Engineer: The starting design is a nanobody against a DUF488 domain-containing protein, with residues numbered sequentially along each chain.

Target: MVNFKTIGYGGRDSNSLIKALKEMNAEAVIDVRHKPYCGWNRDFCGEVLKDKLAAEGIDYLWISDLGNMSRDINKIKLVNEARGIEKVLSVATQYEYDTVVLLCAEADEKKCHRSYVRDKLAAAVNLPSFHPV

Starting nanobody: QVQLQESGGGSVQAGGSLRLSCVASGSSYTPDIMDWYRQAPGKQRELVAGITESGRTPYGDFVKGRFTISRDNAKNTVYLQMDSLKPEDTAVYYCAAISLDEWDPDDTYWGHGTQVTVSS

A model of the two together, with the target as the first chain:
């Protein structure tokens, strides 16, 4: 059964992010940022991050459907939650990932939508009607 | 947008081999995931093999070690080496590319397919 974890790159450089991902046994990183851009460190921009993770044997996928369009953390509004959840579950099943880590910017999980997404994915995997692919 | 061109299909006797190629073109970005699917008449499309950027290669259960997928990122090309072919492998084989970029989250691009026919 696939395991979903979360991470934020806030307060890290790319080396410490990669170290944390390896300690978590991450096989894939799902970027849930609305935009895969970081103005203060180019290493966290999607294309650069993808290459760095691939060099470490970690797949990177940006799924904009799971991006939060709300600026109010108490009012999460994802671009297309149902489609994003389905896509993550399909990819995780087809490529047999055991550990998938959801990534966003904020160091504090409580200031980011990634735990909401993780909980939705965990709930969907446990449904009796869950059929990968 | 991404365009996929399959090649290498044809007719072969049972026990023979074929090598399929799929070249991705049409834009400057590389698809994140590239797969081979097949569809026989009256059957549903099924995964033959997939390959991720990190090198994970899931195979359909029916493959049983007879097929090998590989990827040449410099050429944006995915290969399917098919050995020990059986009449049951007769199908149209499709290349699929999945890009999870920001513009279209349902971004599976399909080739038009290449016929593989295996005679007994």
């Amino acid at each position: 059964m696939v395991n979903f974890k979360t991470i934020g790159y806030g307060g890290r450089d790319s080396n410490s992010l990669i170290k944390a991902l390896k300690e978590m046994n991450a096989e894939a990183v799902i970027d849930v940022r609305h935009k895969p851009y970081c103005g203060w460190n180019r290493d966290f921009c999607g294309e650069v991050l993808k290459d760095k993770l691939a060099a470490e044997g970690i797949d990177y996928l940006w799924i904009s459907d799971l991006g939060n369009m709300s600026r109010d953390i108490n009012k999460i509004k994802l671009v297309n939650e149902a489609r994003g959840i389905e896509k993550v579950l399909s990819v995780a099943t087809q490529y047999e990932y055991d550990t998938v880590v959801l990534l966003c910017a904020e160091a504090d999980e409580k200031k980011c939508h990634r735990s909401y997404v993780r909980d939705k994915l965990a709930a969907a995997v446990n449904l009796p009607s869950f059929h990968p692919v | 947008q991404v365009q996929l061109q399959e090649s290498g299909g044809g007719s072969v006797q049972a026990g023979g081999s074929l090598r399929l190629s799929c070249v991705a073109s049409g834009s400057s970005y590389t698809p994140d995931i590239m797969d081979w699917y097949r569809q026989a008449p009256g059957k549903q499309r099924e995964l033959v093999a997939g390959i991720t950027e990190s090198g994970r290669t899931p195979y359909g259960d029916f493959v049983k070690g007879r097929f090998t997928i590989s990827r040449d990122n410099a050429k944006n090309t995915v290969y399917l080496q098919m050995d020990s072919l059986k009449p049951e492998d007769t199908a149209v084989y499709y290349c699929a590319a999945i890009s999870l970029d920001e513009w279209d989250p349902d971004d599976t691009y399909w080739g038009h397919g290449t016929q593989v026919t295996v005679s007994s």

How does it sit?

Analyst: It spans the target's Asp59 to Trp62 strand and neighbouring helices. In CDR1, Asp32 forms a salt bridge with target Lys50, while Asp35 hydrogen-bonds to target Gln94 and Tyr95. CDR2 engages target Asp59 and Glu27, and CDR3 lies against target Leu61, Trp62 and Lys87. All structures and outcomes here are model predictions, so experiments might disagree.

Engineer: The opening round puts leucine in place of Glu102, in CDR3. What happens?

Analyst: Predicted affinity is higher, making this the incumbent. Glutamate rested against target Trp62, whereas leucine only grazes Trp62 and Pro36. Binder Pro58 also gains contact with target Gln94. Removing a charge beside an aromatic ring may help, but leucine's own contacts explain little.

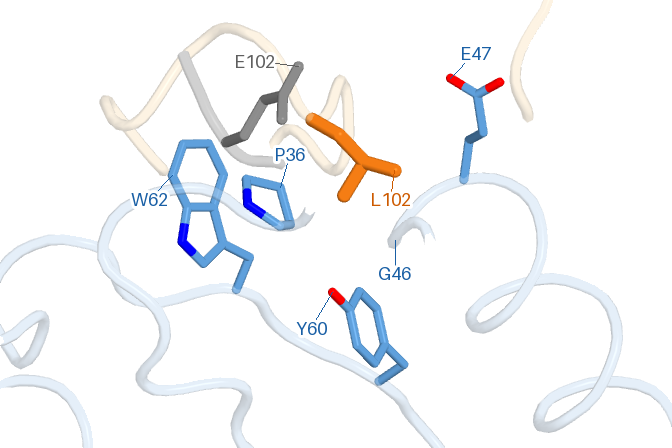
Leucine in place of Glu102 near target Pro36 and Trp62, with the old side chain gray, the new orange and target residues blue. Each close-up shows one of several predicted models, with close polar atoms joined by dashes; the text goes by what most predictions agree on, which may be fewer bonds.

Engineer: What about tyrosine in place of Thr52, in CDR2, and alanine in place of Leu102?

Analyst: The pair comes out far behind in the prediction, with no reliable pose. Thr52 hydrogen-bonds to target Asp59 and fits against Tyr95. A bulky ring plausibly crowds that spot, though the alanine could contribute.

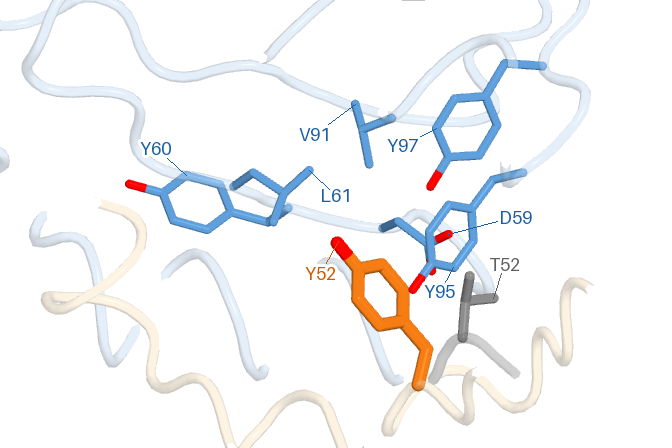
Tyrosine in place of Thr52, with target Asp59, Leu61 and Tyr95.

Engineer: Suppose we take tyrosine in place of Asp35, isoleucine in place of Arg56, valine in place of Leu100 and arginine in place of Asp107.

Analyst: That is predicted to be strongly deleterious, and the binder's placement becomes uncertain. Isoleucine cannot reproduce Arg56's salt bridge to target Glu27, and tyrosine may not fit where Asp35 bonds to Gln94 and Tyr95. Leu100 lay against target Lys50, and Asp107 had no stable partner. No single edit can be blamed.

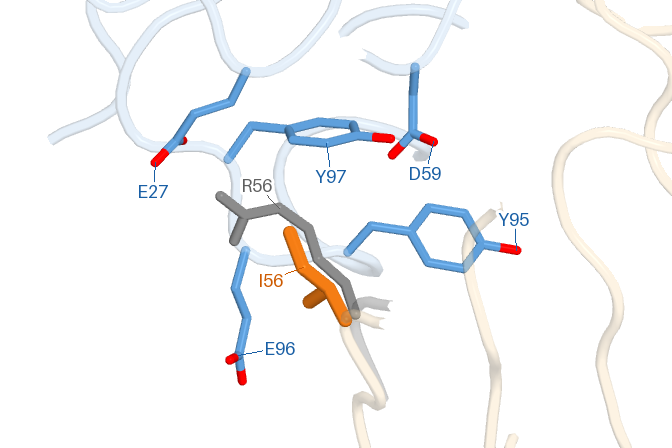
Isoleucine in place of Arg56, with target Glu27, Glu96 and Tyr97.

Engineer: And threonine in place of Asp104, alone?

Analyst: It is predicted to be neutral, so the incumbent stays. This CDR3 aspartate only brushed target Trp62, and threonine finds no lasting contact. Framework Tyr37 loses its hydrogen bond to target Gln94, apparently at little cost.

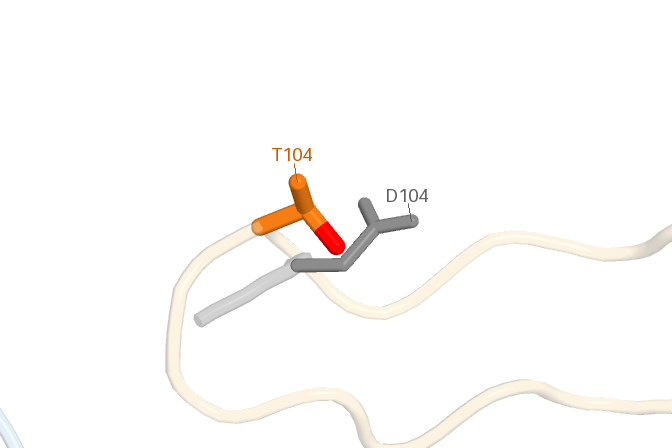
Threonine in place of Asp104, with no target residue close enough to draw.

Engineer: How about aspartate in place of Glu53, glycine in place of Arg56 and leucine in place of Ile98?

Analyst: Predicted affinity is much lower, and no dependable pose emerges. Glu53 touched target Ala54, and Ile98 skimmed Leu61. Glycine removes the side chain that reached target Glu27, Glu96 and Tyr97, an obvious suspect, though not an isolated one.

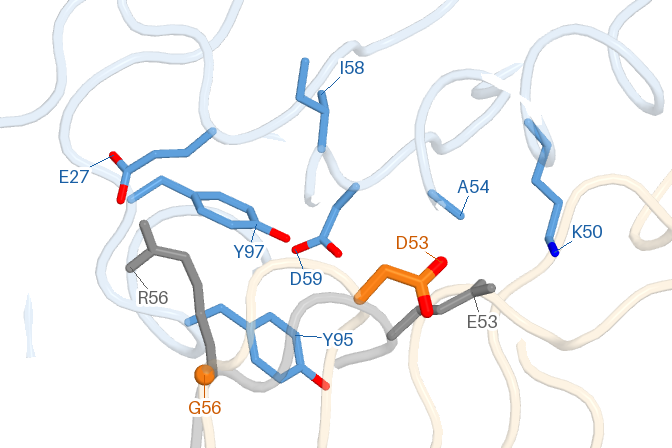
Aspartate in place of Glu53 and glycine in place of Arg56, with target Glu27, Ala54 and Tyr97.

Engineer: This round has asparagine in place of Glu53, glutamate in place of Ser54 and tyrosine in place of Leu102.

Analyst: It falls far behind in the prediction, without a trustworthy structure. Binder Ser54 hydrogen-bonds to target Asp59 through both backbone and side chain. Glutamate would bring a negative charge beside that acid, a likely clash, although the other edits may matter too.

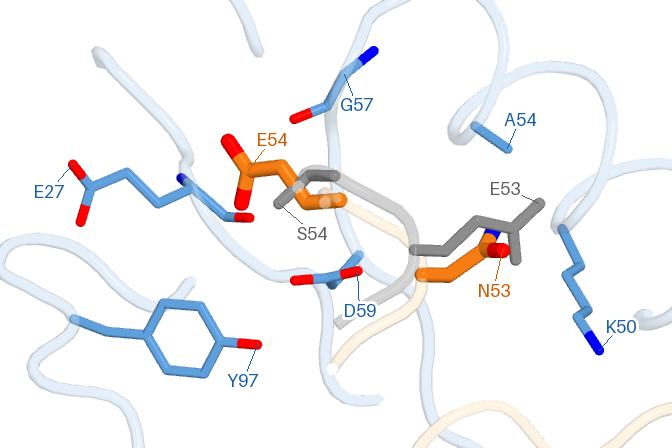
Glutamate in place of Ser54 and asparagine in place of Glu53, with target Ala54, Gly57 and Asp59.

Engineer: What follows from glycine in place of Arg56 with glycine in place of Pro105?

Analyst: Predicted affinity is lower. Gly56 merely brushes target Tyr95, giving up the Glu27 salt bridge, the bond to Glu96's backbone and the Tyr97 contact. Gly105 loses a faint touch on target Lys87 and may loosen CDR3. New contacts from binder Ile51, Ile98 and Leu102 apparently don't compensate. Since a pose survives, Gly56 alone probably doesn't explain the earlier, larger drop.

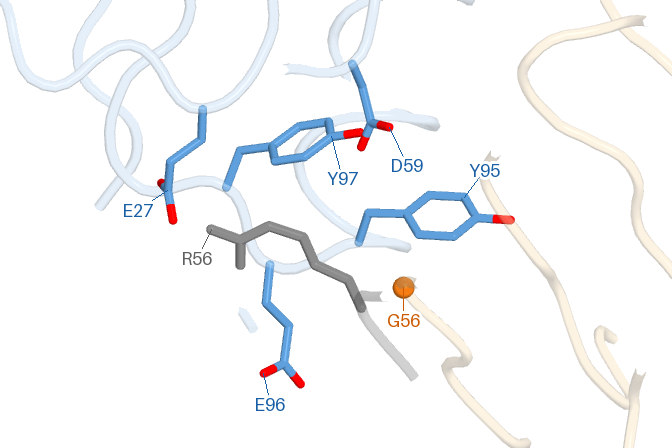
Glycine in place of Arg56, with target Glu27, Tyr95, Glu96 and Tyr97.

Engineer: Consider alanine in place of Asp35, lysine in place of Gly50, proline in place of Thr52 and isoleucine in place of Pro58.

Analyst: Together they are predicted to be highly deleterious, leaving the pose unresolved. All four positions border target Tyr95. Alanine and proline remove the side chains that bonded to Gln94, Tyr95 and Asp59, while lysine adds bulk where there may be no room.

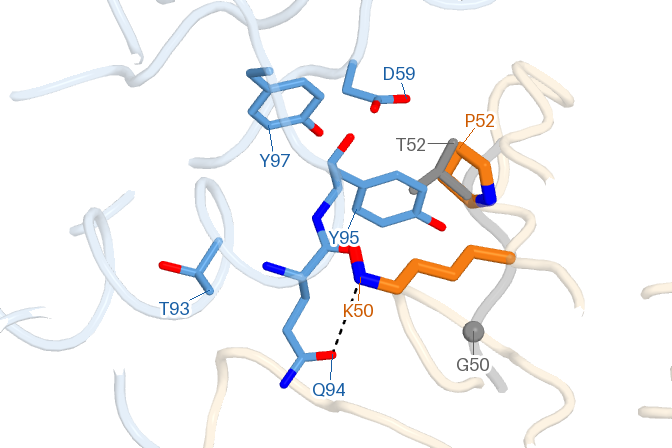
Proline in place of Thr52 and lysine in place of Gly50, with target Asp59, Gln94 and Tyr95.

Engineer: What does threonine in place of each of Ser54, Trp103 and Asp104 do?

Analyst: It comes out far ahead in the prediction and becomes the incumbent. Thr54 keeps both bonds to target Asp59 and now also packs against Ile58 and Asp59, plausibly thanks to its extra methyl. Thr103 gives up a marginal Trp62 contact, while Thr104 keeps one. Binder Ile33 gains contact with target Val91, and Ile51 and Arg56 with Tyr95. Thr104 alone was neutral, pointing to the other edits or the combination.

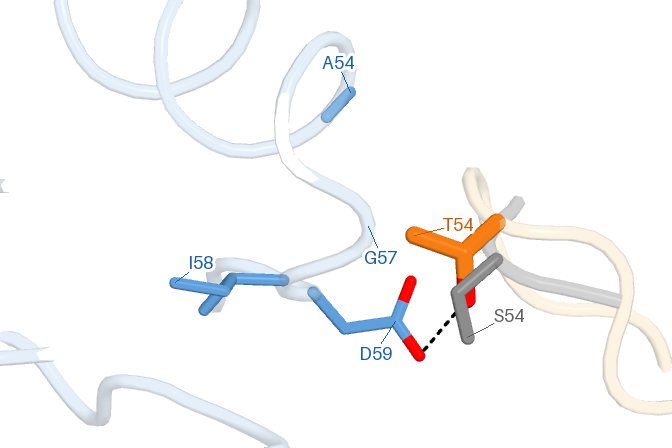
Threonine in place of Ser54, with target Gly57, Ile58 and Asp59.

Engineer: And phenylalanine in place of each of Asp32, Ile33 and Gly50?

Analyst: Predicted affinity is far lower, with no convincing placement. Asp32's salt bridge to target Lys50 and its bond to Trp62's backbone are impossible for phenylalanine. Ile33 already nestles among target Leu61, Val91 and Tyr95, and Gly50 borders Tyr95, so added rings probably overfill the space.

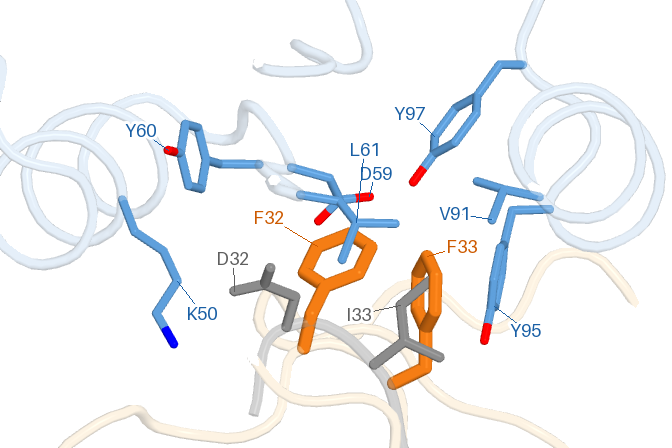
Phenylalanine in place of Ile33 and Asp32, with target Lys50, Leu61, Val91 and Tyr95.

Engineer: How does alanine in place of Pro58 fare with serine in place of Asp101?

Analyst: The pair is predicted to be beneficial and is carried forward. Ala58 retains proline's contacts with target Gln94 and Tyr95. Asp101 barely reached target Trp62, but Ser101 lies against it, pairs backbone to backbone with it, and bonds to Ser64. A small, uncharged residue may let CDR3 approach more closely. The pose also shifts: binder Tyr29 and Thr30 loosen their hold on target Lys50, while Glu53 gains a salt bridge to it. Credit therefore remains uncertain.

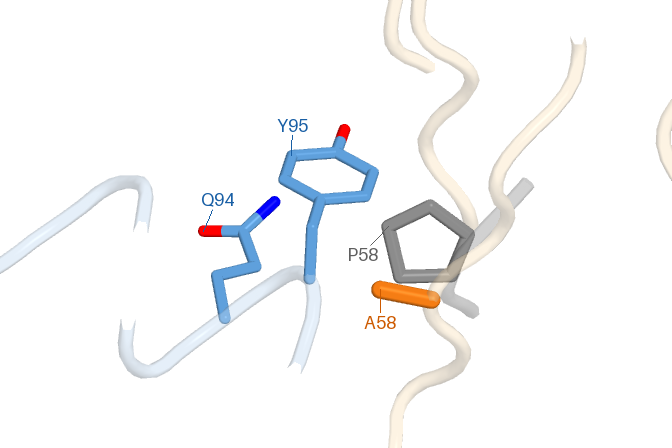
Alanine in place of Pro58, with target Gln94 and Tyr95.

Engineer: Take isoleucine in place of Thr52, lysine in place of Arg56, serine in place of Ala58 and arginine in place of Thr104.

Analyst: This variant comes out behind in the prediction. Ile52 still meets target Tyr95 but has no hydroxyl for Asp59. Lys56 keeps the charge yet loses the Glu27 salt bridge and the bonds to the target backbone, suggesting that arginine's reach and multiple donors matter. Binder Asp32 and Asp35 also lose polar contacts. Ser58 gains a bond to target Gln94's backbone and Asp107 a salt bridge to Lys87, apparently too little, while position 104 stays peripheral.

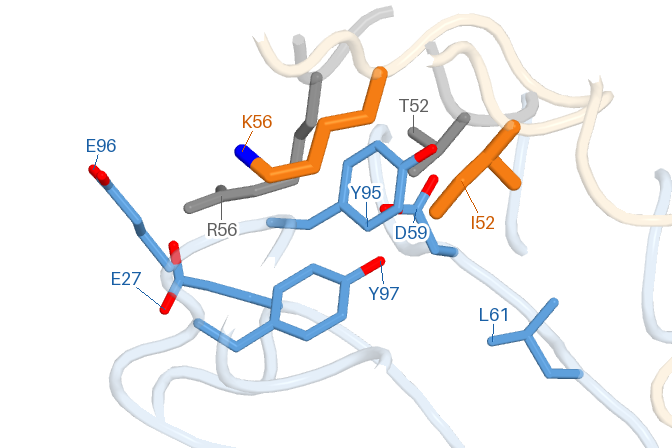
Lysine in place of Arg56 and isoleucine in place of Thr52, with target Glu27, Asp59 and Tyr95.

Engineer: What about glutamate in place of Asp32, tyrosine in place of Ile51 and histidine in place of Thr54?

Analyst: Predicted affinity is markedly lower. Glu32, despite its charge, misses target Lys50. His54 loses both bonds to target Asp59 and the contacts with Gly57 and Ile58. Both sites seem to suit short side chains. Tyr51 preserves its backbone bond to target Tyr95, but binder Ser101 loses its pairing with Trp62.

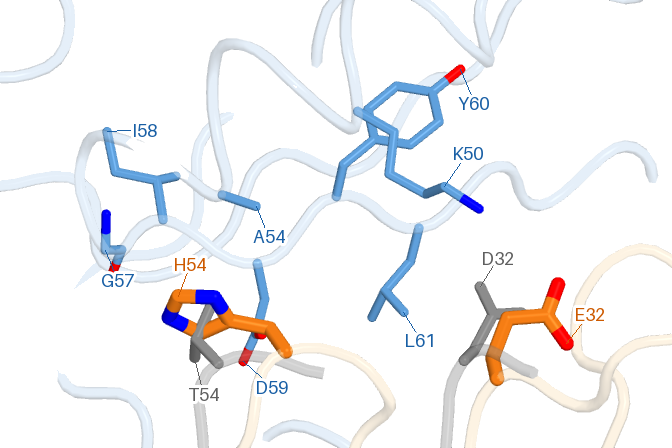
Histidine in place of Thr54 and glutamate in place of Asp32, with target Lys50, Gly57 and Asp59.

Engineer: Suppose we use isoleucine in place of Thr30, asparagine in place of Thr52, threonine in place of Glu53 and isoleucine in place of Arg56.

Analyst: The set lands well behind in the prediction and cannot be placed reliably. Thr30 hardly contacted the target, but the others tied CDR2 to target Asp59, Lys50 and Glu27. Removing two salt bridges at once is a likely cause.

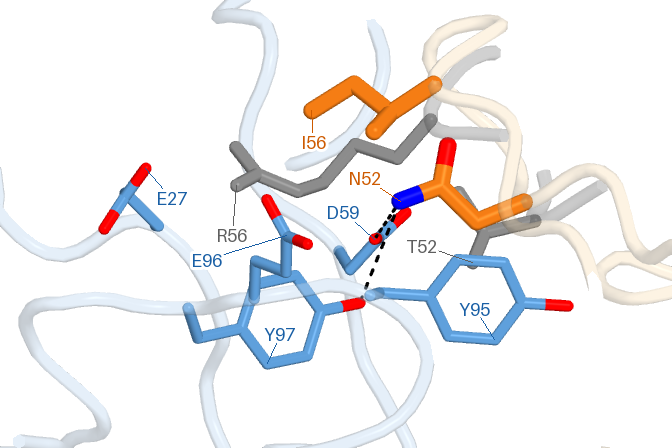
Asparagine in place of Thr52 and isoleucine in place of Arg56, with target Glu27, Asp59 and Tyr95.

Engineer: And isoleucine in place of Thr30, glutamate in place of Asp35, asparagine in place of Asp106 and tyrosine in place of Asp107?

Analyst: Predicted affinity is higher, so this becomes the incumbent. Asp35 had been bonding only to target Tyr95, and the longer glutamate reaches Gln94 too. Tyr107 turns a glancing contact into packing against target Arg83 and Lys87, whose long side chains can suit an aromatic ring. Ile30 and Asn106 have no steady partners. Binder Ile33 regains target Val91, while Ile51 loses its bond to Tyr95. Glu35 and Tyr107 are plausible contributors, though neither is isolated.

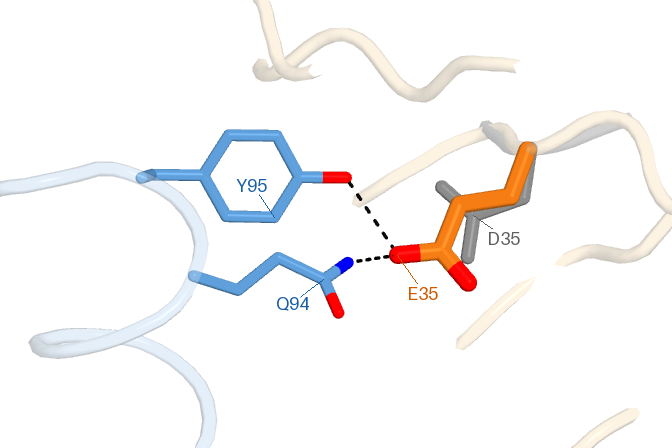
Glutamate in place of Asp35, with target Gln94 and Tyr95.

Engineer: Which design is best overall?

Analyst: That last one, which is far ahead of the start in the prediction and has a confidently modelled interface. It carries Ile30, Glu35, Thr54, Ala58, Ser101, Leu102, Thr103, Thr104, Asn106 and Tyr107.

Final nanobody: QVQLQESGGGSVQAGGSLRLSCVASGSSYIPDIMEWYRQAPGKQRELVAGITETGRTAYGDFVKGRFTISRDNAKNTVYLQMDSLKPEDTAVYYCAAISLSLTTPNYTYWGHGTQVTVSS

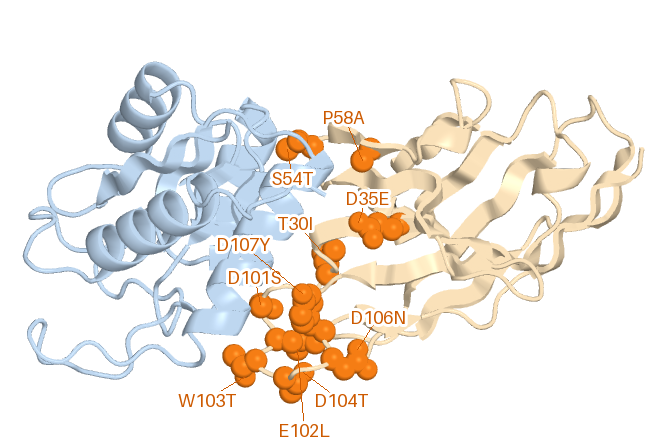
The final complex, with the target pale blue, the binder pale orange and side chains that differ from the start as orange spheres.

Engineer: So what does this target want from a binder?

Analyst: The predictions favor short hydroxyl side chains at binder positions 52 and 54 for target Asp59, and arginine at 56 for Glu27 and the nearby backbone. Binder Asp32 and Glu53 pair with target Lys50. Around target Gln94 and Tyr95, they favor isoleucine at 33, an acid at 35 and compact residues at 50 and 58. In CDR3, they lean toward fewer acids, with Leu100 against target Leu61, Ser101 along Trp62 and Tyr107 against Arg83 and Lys87.

They disfavor replacing Arg56, even with lysine, lengthening Asp32, putting bulk or negative charge beside target Asp59, and crowding Tyr95. Most of these preferences are inferred from combined edits, so the pattern is firmer than any single attribution.